# Fitting a minibinder to a Gene product 88 domain

The binder covers a patch of loops, helix and strand on a Gene product 88 domain-containing protein from a marine sediment metagenome. This surface offers an aspartate-rich stretch, a pair of arginines, several phenylalanines and accessible backbone.

Target sequence: MNYLNTNSALKKDKIFKFSLPVKKTCKGAKECLKFCYATKGAYMVYKKTVDKAHARNFKFSKSMFFASRIVEEIDRRKIKIVRIHDCGDFYNQVYLNKWTEIAKNLPDTRFYAYTKSLQLDFKAFTRLPNTKIIQSFGGKHDDLIDFDKPHARVFNTDYELWARGYVDSSYSDLVALNTKSLFIGLTKH

Starting minibinder, 88 residues: MKRYRYGGKLTKEDIEELLRELDEGFDEKSLEEQRNVFNKIYNILIDHGAPEDIIERVAEALPYAVSPAGARRNRERQRAILEELLRR

A model of the two together, with the target as the first chain:
């Protein structure tokens, strides 16, 4: 069984993703429920199937076999880049620690995540050379955002994003992944 | 260490800390690392409600901080602004 998939935007960059249900896993969220991928475009067309797959993933993420099965899938499929959650978030420390274990076992695979779950301890994960956590503004924990680490904001226009000194990652997550700037920007369109 | 509270007022201690970031170890930073400091100060000023005239003065120099000369100019401007804020 394959738990990682892609979409048209991520496929171009050969990025695979793991998706979770938004309401059950976005503990740090505030307004993101209105603007996340789960409420847009292709999701609205295929809602029933997508919700079923997300629920399966959430149940599986609780399993003691989660890390080993994800490592097996990544290795078997030769996956090089994983976005942890295009939908959903790290819902507790135990779950986050499983991704730390996955990344430890796959040093040639890059793992990254946008997260609003800033109350969690990311030190073990971010210590690994093949990982990146991007702190997302707009949640309940904006006061925990560390400007000495990568963070992301959403802007209304490309001009506002540029004027604030942010790097525009709206068209490719590879920009966010590869930039040395700590100031990662996204536009609403 | 999260010394700068999002949305709160900047204290004199906060401003002194930002001045130290412009002075201590700054010349050893790469240009990219220097730009991260500049963007940090600029966005902290905006997020903490600095007067619009101060924000505009920082914004004028910040886009040019992509060269050593532009970085020197922006560093001096940000230092002057932070020193001005410290006096208020």
């Amino acid at each position: 069984m394959n738990y990682l998939n892609t979409n048209s935007a991520l496929k171009k960059d050969k990025i695979f993703k793991f998706s979770l249900p938004v309401k059950k896993t976005c503990k740090g969220a505030k307004e993101c429920l209105k603007f996340c991928y789960a409420t847009k475009g292709a999701y609205m067309v295929y809602k029933k199937t997508v919700d079923k797959a997300h629920a399966r993933n959430f149940k599986f993420s609780k399993s003691m076999f989660f890390a080993s099965r994800i490592v097996e899938e990544i290795d078997r499929r030769k996956i090089k880049i994983v976005r942890i959650h295009d939908c959903g978030d790290f819902y507790n420390q135990v779950y986050l620690n499983k991704w730390t274990e996955i990344a430890k076992n796959l040093p040639d695979t890059r793992f990254y995540a946008y997260t609003k779950s800033l109350q969690l301890d990311f030190k073990a994960f971010t210590r690994l050379p093949n990982t990146k956590i991007i702190q997302s503004f707009g949640g309940k924990h904006d006061d925990l955002i560390d400007f000495d680490k990568p963070h992301a904001r959403v802007f209304n226009t490309d001009y506002e994003l540029w004027a604030r000194g942010y790097v525009d990652s709206s068209y490719s997550d590879l920009v966010a992944l590869n930039t040395k700037s700590l100031f990662i920007g996204l536009t609403k369109h | 260490m999260k010394r700068y509270r999002y949305g709160g007022k900047l204290t004199k201690e906060d401003i002194e800390e930002l001045l130290r970031e412009l002075d201590e170890g700054f010349d050893e930073k790469s240009l990219e690392e220097q730009r991260n400091v500049f963007n940090k100060i600029y966005n902290i000023l905006i997020d903490h409600g600095a007067p619009e005239d101060i924000i505009e003065r920082v914004a004028e120099a910040l886009p040019y901080a992509v060269s050593p000369a532009g970085a020197r100019r922006n560093r001096e401007r940000q230092r002057a602004i932070l020193e001005e804020l410290l006096r208020r």

The binder's helix 2 runs from target K180 and L182, past F183 and F147, to R153 and R164. Its N-terminal loop and helix 1 lie near the target's acidic stretch, D142 to D148. All structures and changes in binding described here are computed predictions, not measurements.

Each trial makes replacements in the parent sequence, meaning the best binder so far, and is compared with it.

## Helix 2 and the flanking loops

Trial 1. What verdict does Y6W/N36Y/D47H earn for binding the target?

Result: Unfavourable; predicted binding falls sharply. In the parent sequence, loop residue Y6 rests against target F137 and D142. On helix 2, N36 hydrogen-bonds to the backbone of target K180 and L182, and D47 forms salt bridges with target R153 and R164. The variant cannot be placed reliably, so disruption of these polar links is only a plausible explanation.

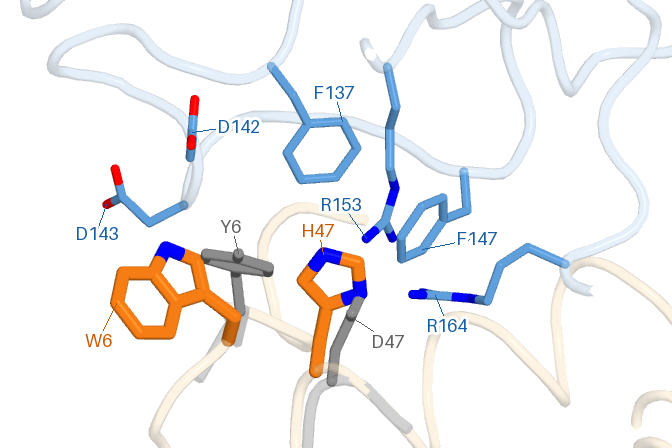
Y6W and D47H laid onto the parent's pose near target F137, D142, R153 and R164, with old side chains gray, new ones orange and target residues blue. Only one of the repeated predictions is pictured each time, with dashes for its possible hydrogen bonds; the text counts only contacts that most of the models share.

Trial 2. Is N36D/N39H a stronger or weaker predicted binder than the parent sequence?

Result: Weaker, as modelled. Binder D36 touches target F183 but loses both backbone hydrogen bonds, perhaps because aspartate lacks asparagine's donor group. In mid-helix, H39 keeps the contact with target F183 and adds G165. Binder E32 also leaves target K180, and binder N43 leaves F183.

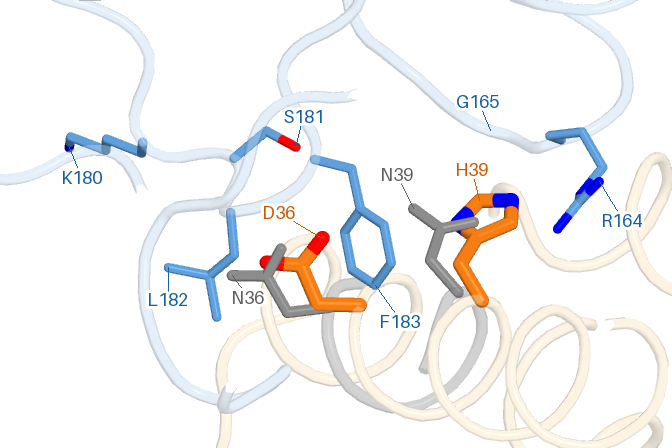
N36D and N39H beside target G165, K180, L182 and F183.

Trial 3. Does E32K/N36L/P63I improve the computed affinity?

Result: No, computed affinity drops steeply. No dependable binding arrangement emerges. Leucine cannot reproduce N36's side-chain hydrogen bonds, and K32 would put a positive charge where E32 meets target K180. Either could matter, as could replacing loop residue P63, although it has no lasting target contact.

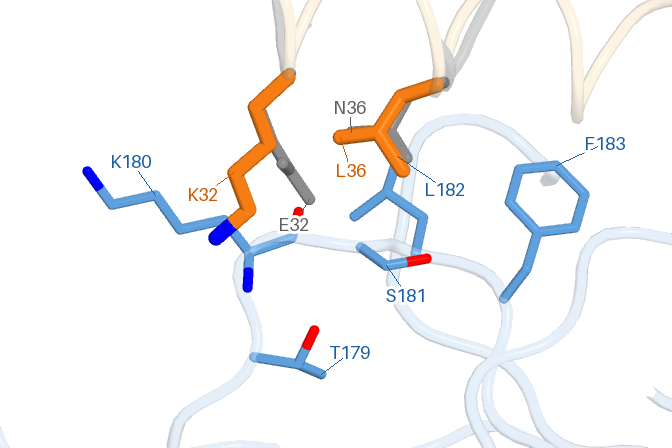
N36L and E32K laid onto the parent's pose beside target T179 to F183.

Trial 4. What is the expected binding outcome of E32N/K40R?

Result: Probably much diminished binding. In the parent sequence, E32 touches target K180, while K40 on helix 2 lies against target F147 and pairs with D148. Arginine keeps the charge but has a broader tip that may fit poorly. With the variant's placement uncertain, neither replacement can be singled out.

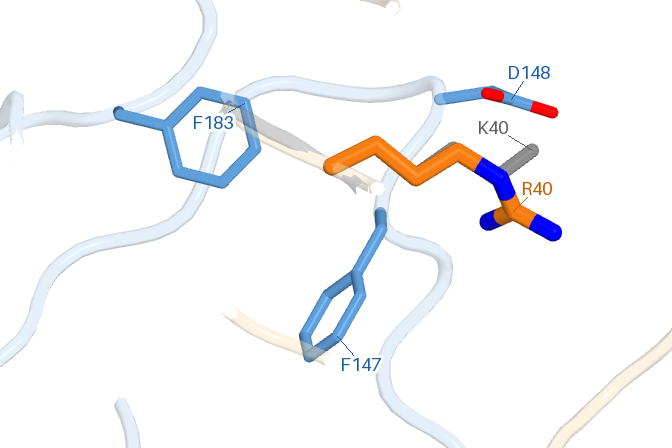
K40R with target F147, D148 and F183.

Trial 5. Would swapping the parent sequence for N39L/I44L improve the design?

Result: Yes, a predicted improvement, and both replacements are carried forward. Binder L39 keeps N39's contact with target F183 and also reaches G165. Further along helix 2, L44 sits against target F147, as isoleucine does. Leucine plausibly suits these nonpolar surfaces, but the two contributions are not separated.

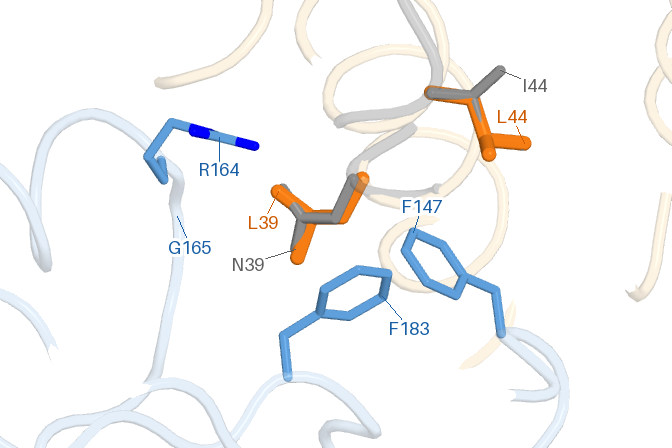
N39L and I44L with target F147, R164, G165 and F183.

Trial 6. Would E21Y/N36F/D47N hurt the binder's modelled grip?

Result: Yes, it is expected to weaken binding greatly. The variant has no trustworthy pose. E21Y removes a negative charge on helix 1 near target D148, but F36 cannot make asparagine's hydrogen bonds and N47 has no charge to offer the target's arginines. Those losses may outweigh any relief from repulsion.

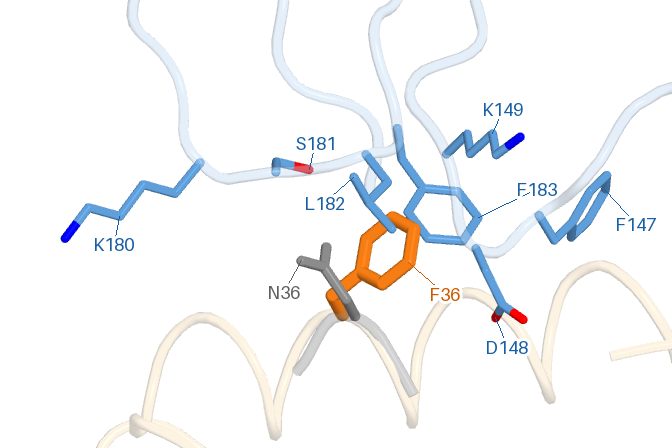
N36F laid onto the parent's pose near target K180, S181, L182 and F183.

Trial 7. What is the verdict on K2E/N36Y/L39M?

Result: Unfavourable; modelled binding goes far down. Binder position 2, in the N-terminal loop, lets go of target D146. Y36 keeps the backbone bond to target K180 but loses the one to L182, and M39 touches target F183 without G165. Binder E32 and Y42 lose their contacts too, suggesting that the bulky ring at 36 may displace the helix.

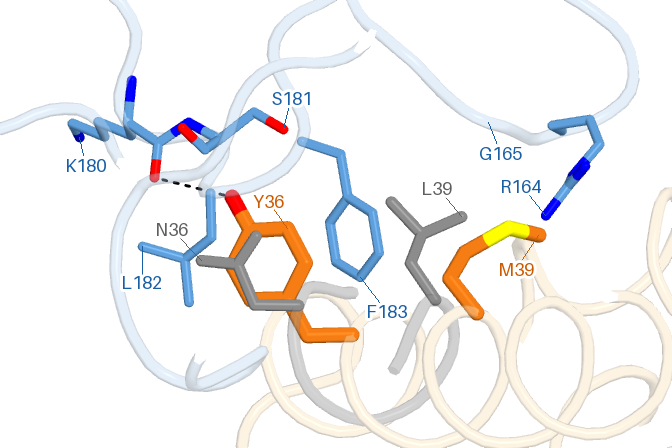
N36Y and L39M beside target G165, K180, L182 and F183.

## The helix 2 tyrosine and the N-terminal loop

Trial 8. Is Y42W predicted to bind more strongly or more weakly than the parent sequence?

Result: More weakly, by prediction. Binder Y42 leans on target R164 and hydrogen-bonds to the backbone of A163. Tryptophan keeps the arginine contact but lacks the hydroxyl and loses the bond. The missing bond or the larger ring probably accounts for the cost.

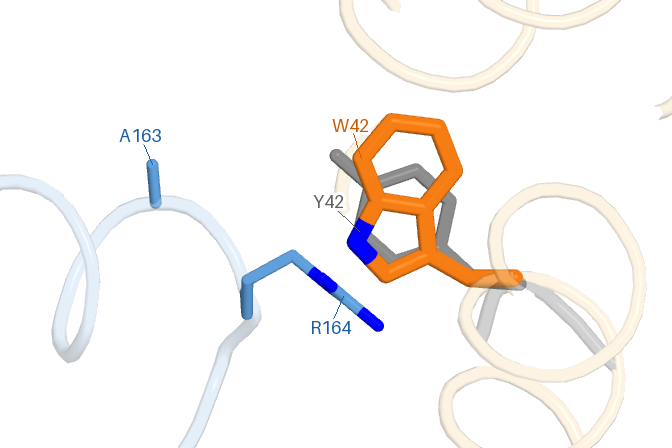
Y42W with target A163 and R164.

Trial 9. Does K2R/R3H/D47L raise the predicted affinity?

Result: No, predicted affinity drops a long way. In the parent sequence, K2 touches target D146 and R3 only grazes target D143 and I145. The variant's position is unresolved, but leucine cannot form D47's salt bridges, making it the likeliest cause.

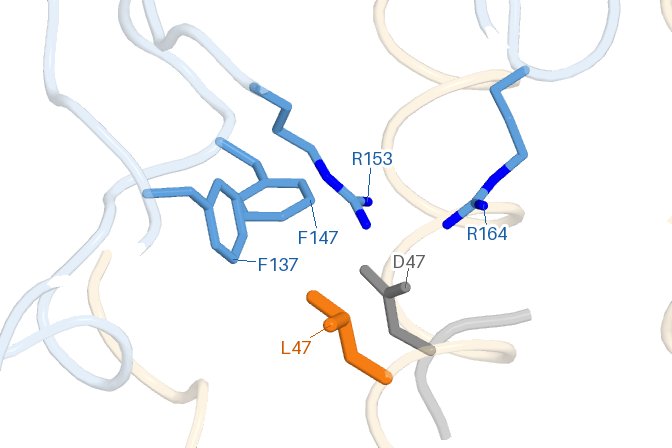
D47L among target F137, F147, R153 and R164.

Trial 10. What outcome should we expect from K2H/R3H/L39Q?

Result: Probably diminished binding. Binder H2 loses target D146, while H3 gains a backbone hydrogen bond to target D143 and contact with L144. Q39 touches target G165 and F183 just as leucine does. Its polar amide may suit that surface less well, though the loop replacements could also be responsible.

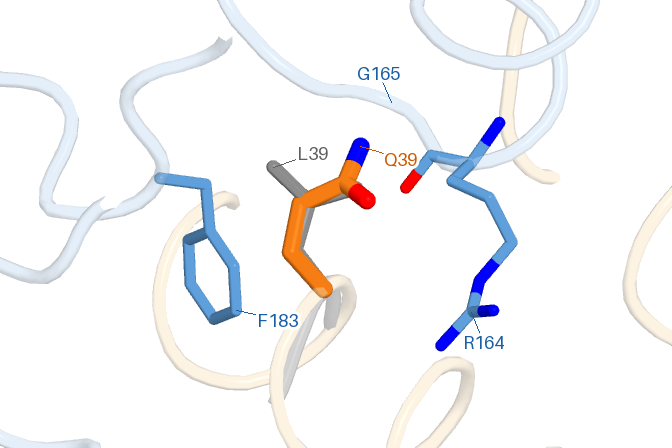
L39Q with target R164, G165 and F183.

Trial 11. Would moving to Y6R/E32F/Y42H improve on the parent sequence?

Result: No, it is a lateral change in predicted binding, and the parent sequence stays. Binder R6 trades contact with target D142 for a salt bridge to D143 and a backbone bond to K140. H42 preserves tyrosine's links to target A163 and R164. However, F32 loses target K180 and binder N43 slips off target F183, so gains and losses may cancel.

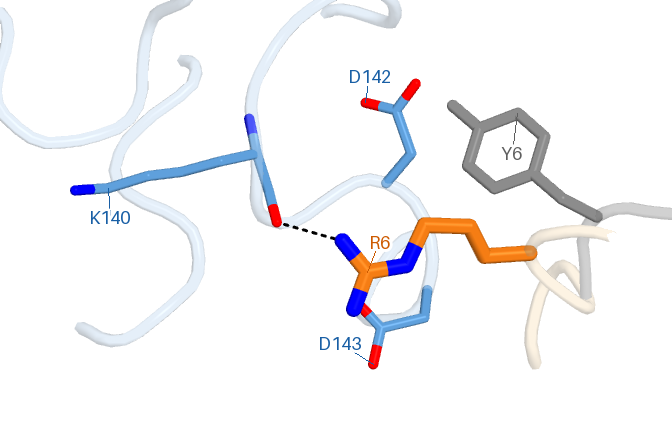
Y6R with target K140, D142 and D143.

## Around the target's arginines

Trial 12. Would D47L alone hurt the modelled grip?

Result: Yes, predicted binding weakens severely. Leucine settles against target F147 and gives up the salt bridges to R153 and R164. A new bond from binder R3 to the backbone of target L144 does not compensate. This single replacement suggests that the arginine pair needs a negative partner.

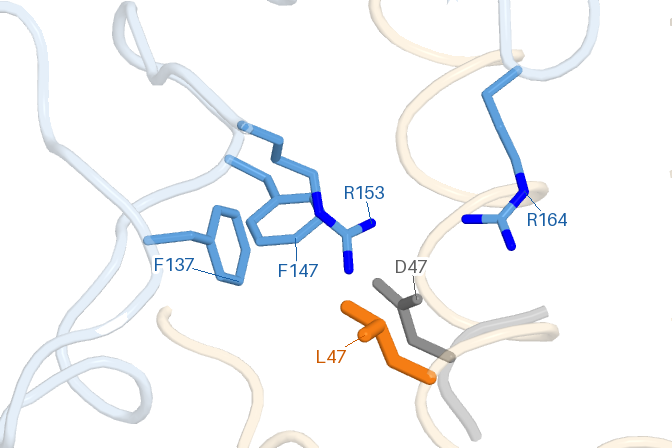
D47L beside target F137, F147, R153 and R164.

Trial 13. What verdict does I46A/D47W receive?

Result: Unfavourable; computed binding falls heavily. Binder W47 lies against target F137 and R153, but ring contact apparently cannot substitute for charge pairing. The shortened A46 scarcely reaches target R164, which isoleucine rests against. Binder Y42 loses its bond to target A163, while Y6 and P63 pick up target D143 and W162, respectively.

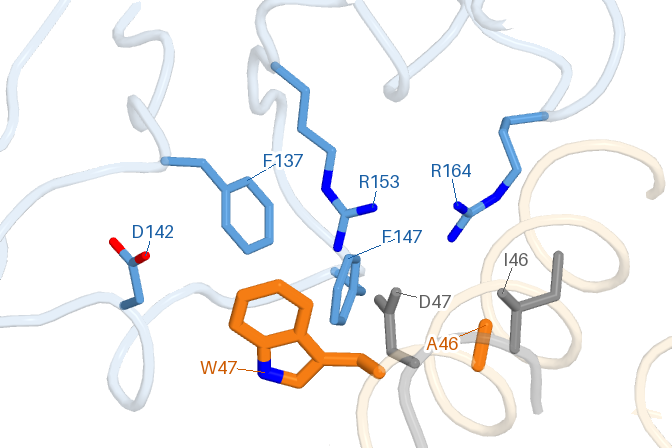
D47W and I46A with target F137, F147, R153 and R164.

Trial 14. Is Y6F/D47E a stronger or weaker modelled binder than the parent sequence?

Result: Weaker, as computed. Binder E47 retains both salt bridges, F6 adds target F137 and F147 to its D142 contact, and K40 gains packing against target D148. These contacts do not explain the decline. Glutamate's extra length or the missing tyrosine hydroxyl might be involved.

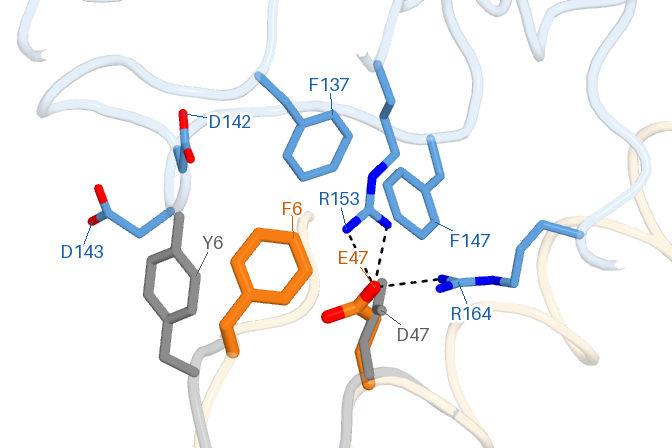
Y6F and D47E with target F137, D142, F147, R153 and R164.

Trial 15. Does K2V/N43Y improve the expected affinity?

Result: No, expected affinity drops sharply. Binder N43, on helix 2, hydrogen-bonds to both the backbone and side chain of target R164 and touches F183. Tyrosine may be too large for that site. The variant cannot be positioned with confidence, however, and replacing K2 beside target D146 may contribute.

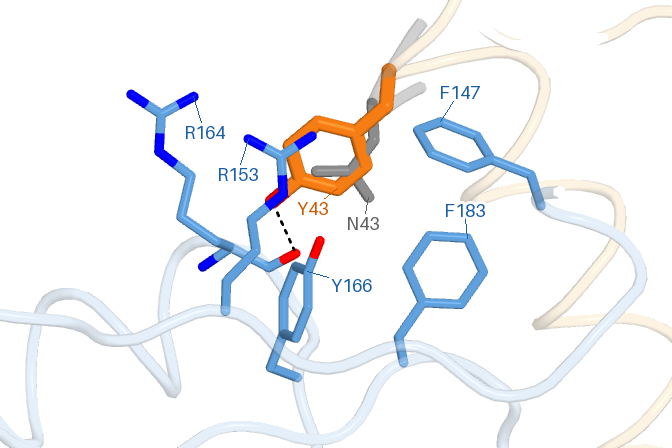
N43Y among target F147, R153, R164, Y166 and F183.

## Along helix 2 and across to helix 1

Trial 16. What is the expected outcome of E32Q/V66D/N74S?

Result: Probably improved binding, and all three replacements join the parent sequence. The neutral Q32 keeps glutamate's contact with target K180 and adds S181. Binder positions 66, in a loop, and 74, on helix 4, have no persistent target contact before or after. The added contact may help, but indirect effects from those two remain possible.

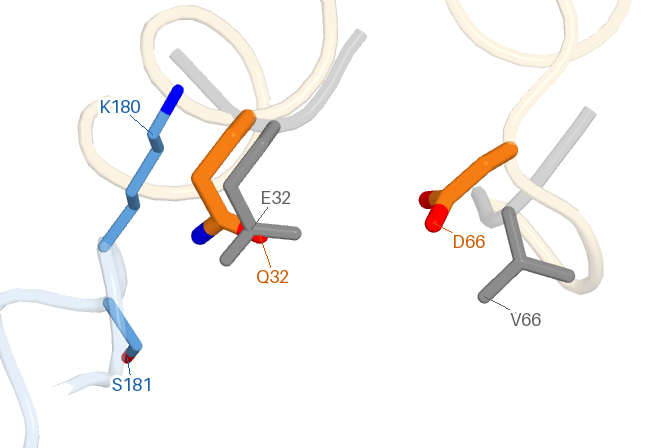
E32Q and V66D shown with target K180 and S181.

Trial 17. Would exchanging the parent sequence for N43A improve the design?

Result: No, a large predicted setback. Alanine touches target F147 but loses the hydrogen bonds to R164 and the contact with F183. Binder Y42 also loses its bond to target A163. The amide at 43 therefore appears to help hold this part of the helix in place.

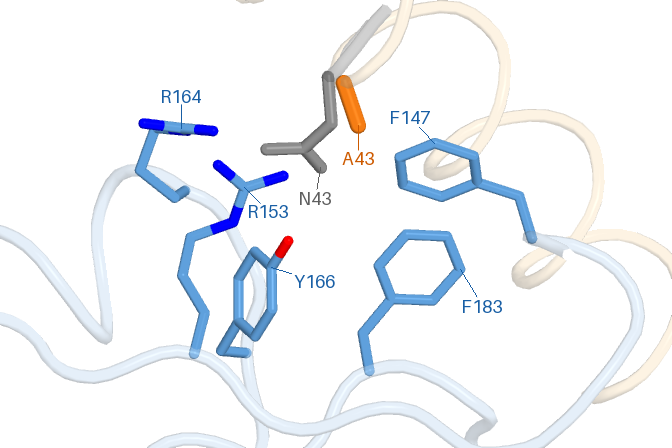
N43A with target F147, R153, R164, Y166 and F183.

Trial 18. Would E21D hurt the binder's predicted grip?

Result: No, it improves predicted binding and is kept. On helix 1, D21 remains near the negatively charged target D148, as glutamate does. A shorter side chain might ease the repulsion, but the contacts show no clear reason for the gain.

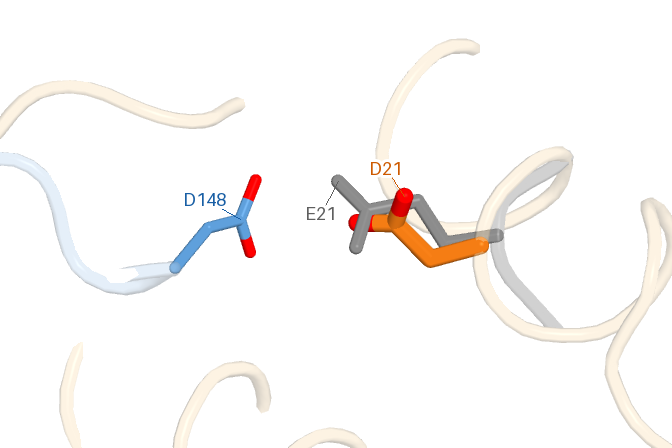
E21D near target D148.

## The whole interface

The best design carries E21D/E32Q/N39L/I44L/V66D/N74S. It is predicted to bind far better than the starting design, with a confidently modelled interface.

Final sequence: MKRYRYGGKLTKEDIEELLRDLDEGFDEKSLQEQRNVFLKIYNLLIDHGAPEDIIERVAEALPYADSPAGARRSRERQRAILEELLRR

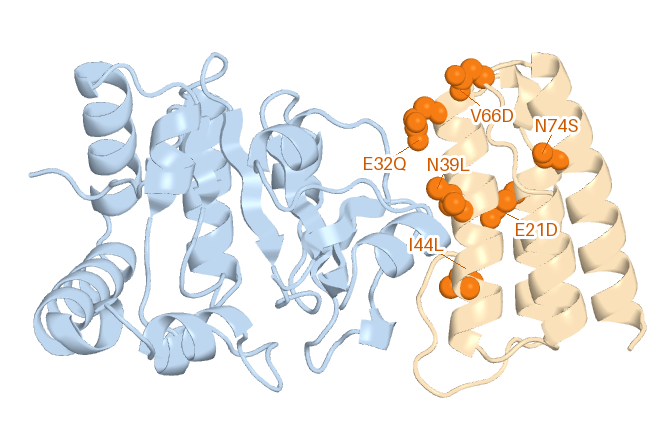
The final complex, with the target pale blue, the binder pale orange and side chains that differ from the start as orange spheres.

## What this target wants from a binder

The predictions favour polar anchors along helix 2. The clearest are binder D47, pairing with target R153 and R164, and binder N43, hydrogen-bonding to R164. They also favour N36 against the backbone of target K180 and L182, although that position is never changed alone.

Between these anchors, the favoured design sets leucines at 39 and 44 against target F183 and F147, and keeps K40 paired with target D148. Binder Y42 and I46 flank target R164. Tyrosine fares better than tryptophan at 42, though its bond to target A163 is absent from the final model. At the edges, aspartate is preferred to glutamate at 21, while Q32, D66 and S74 are supported only as a group.

The predictions argue against removing the charge at 47, giving up the amide at 36 or 43, or assuming that extra contacts will make up for a lost polar anchor.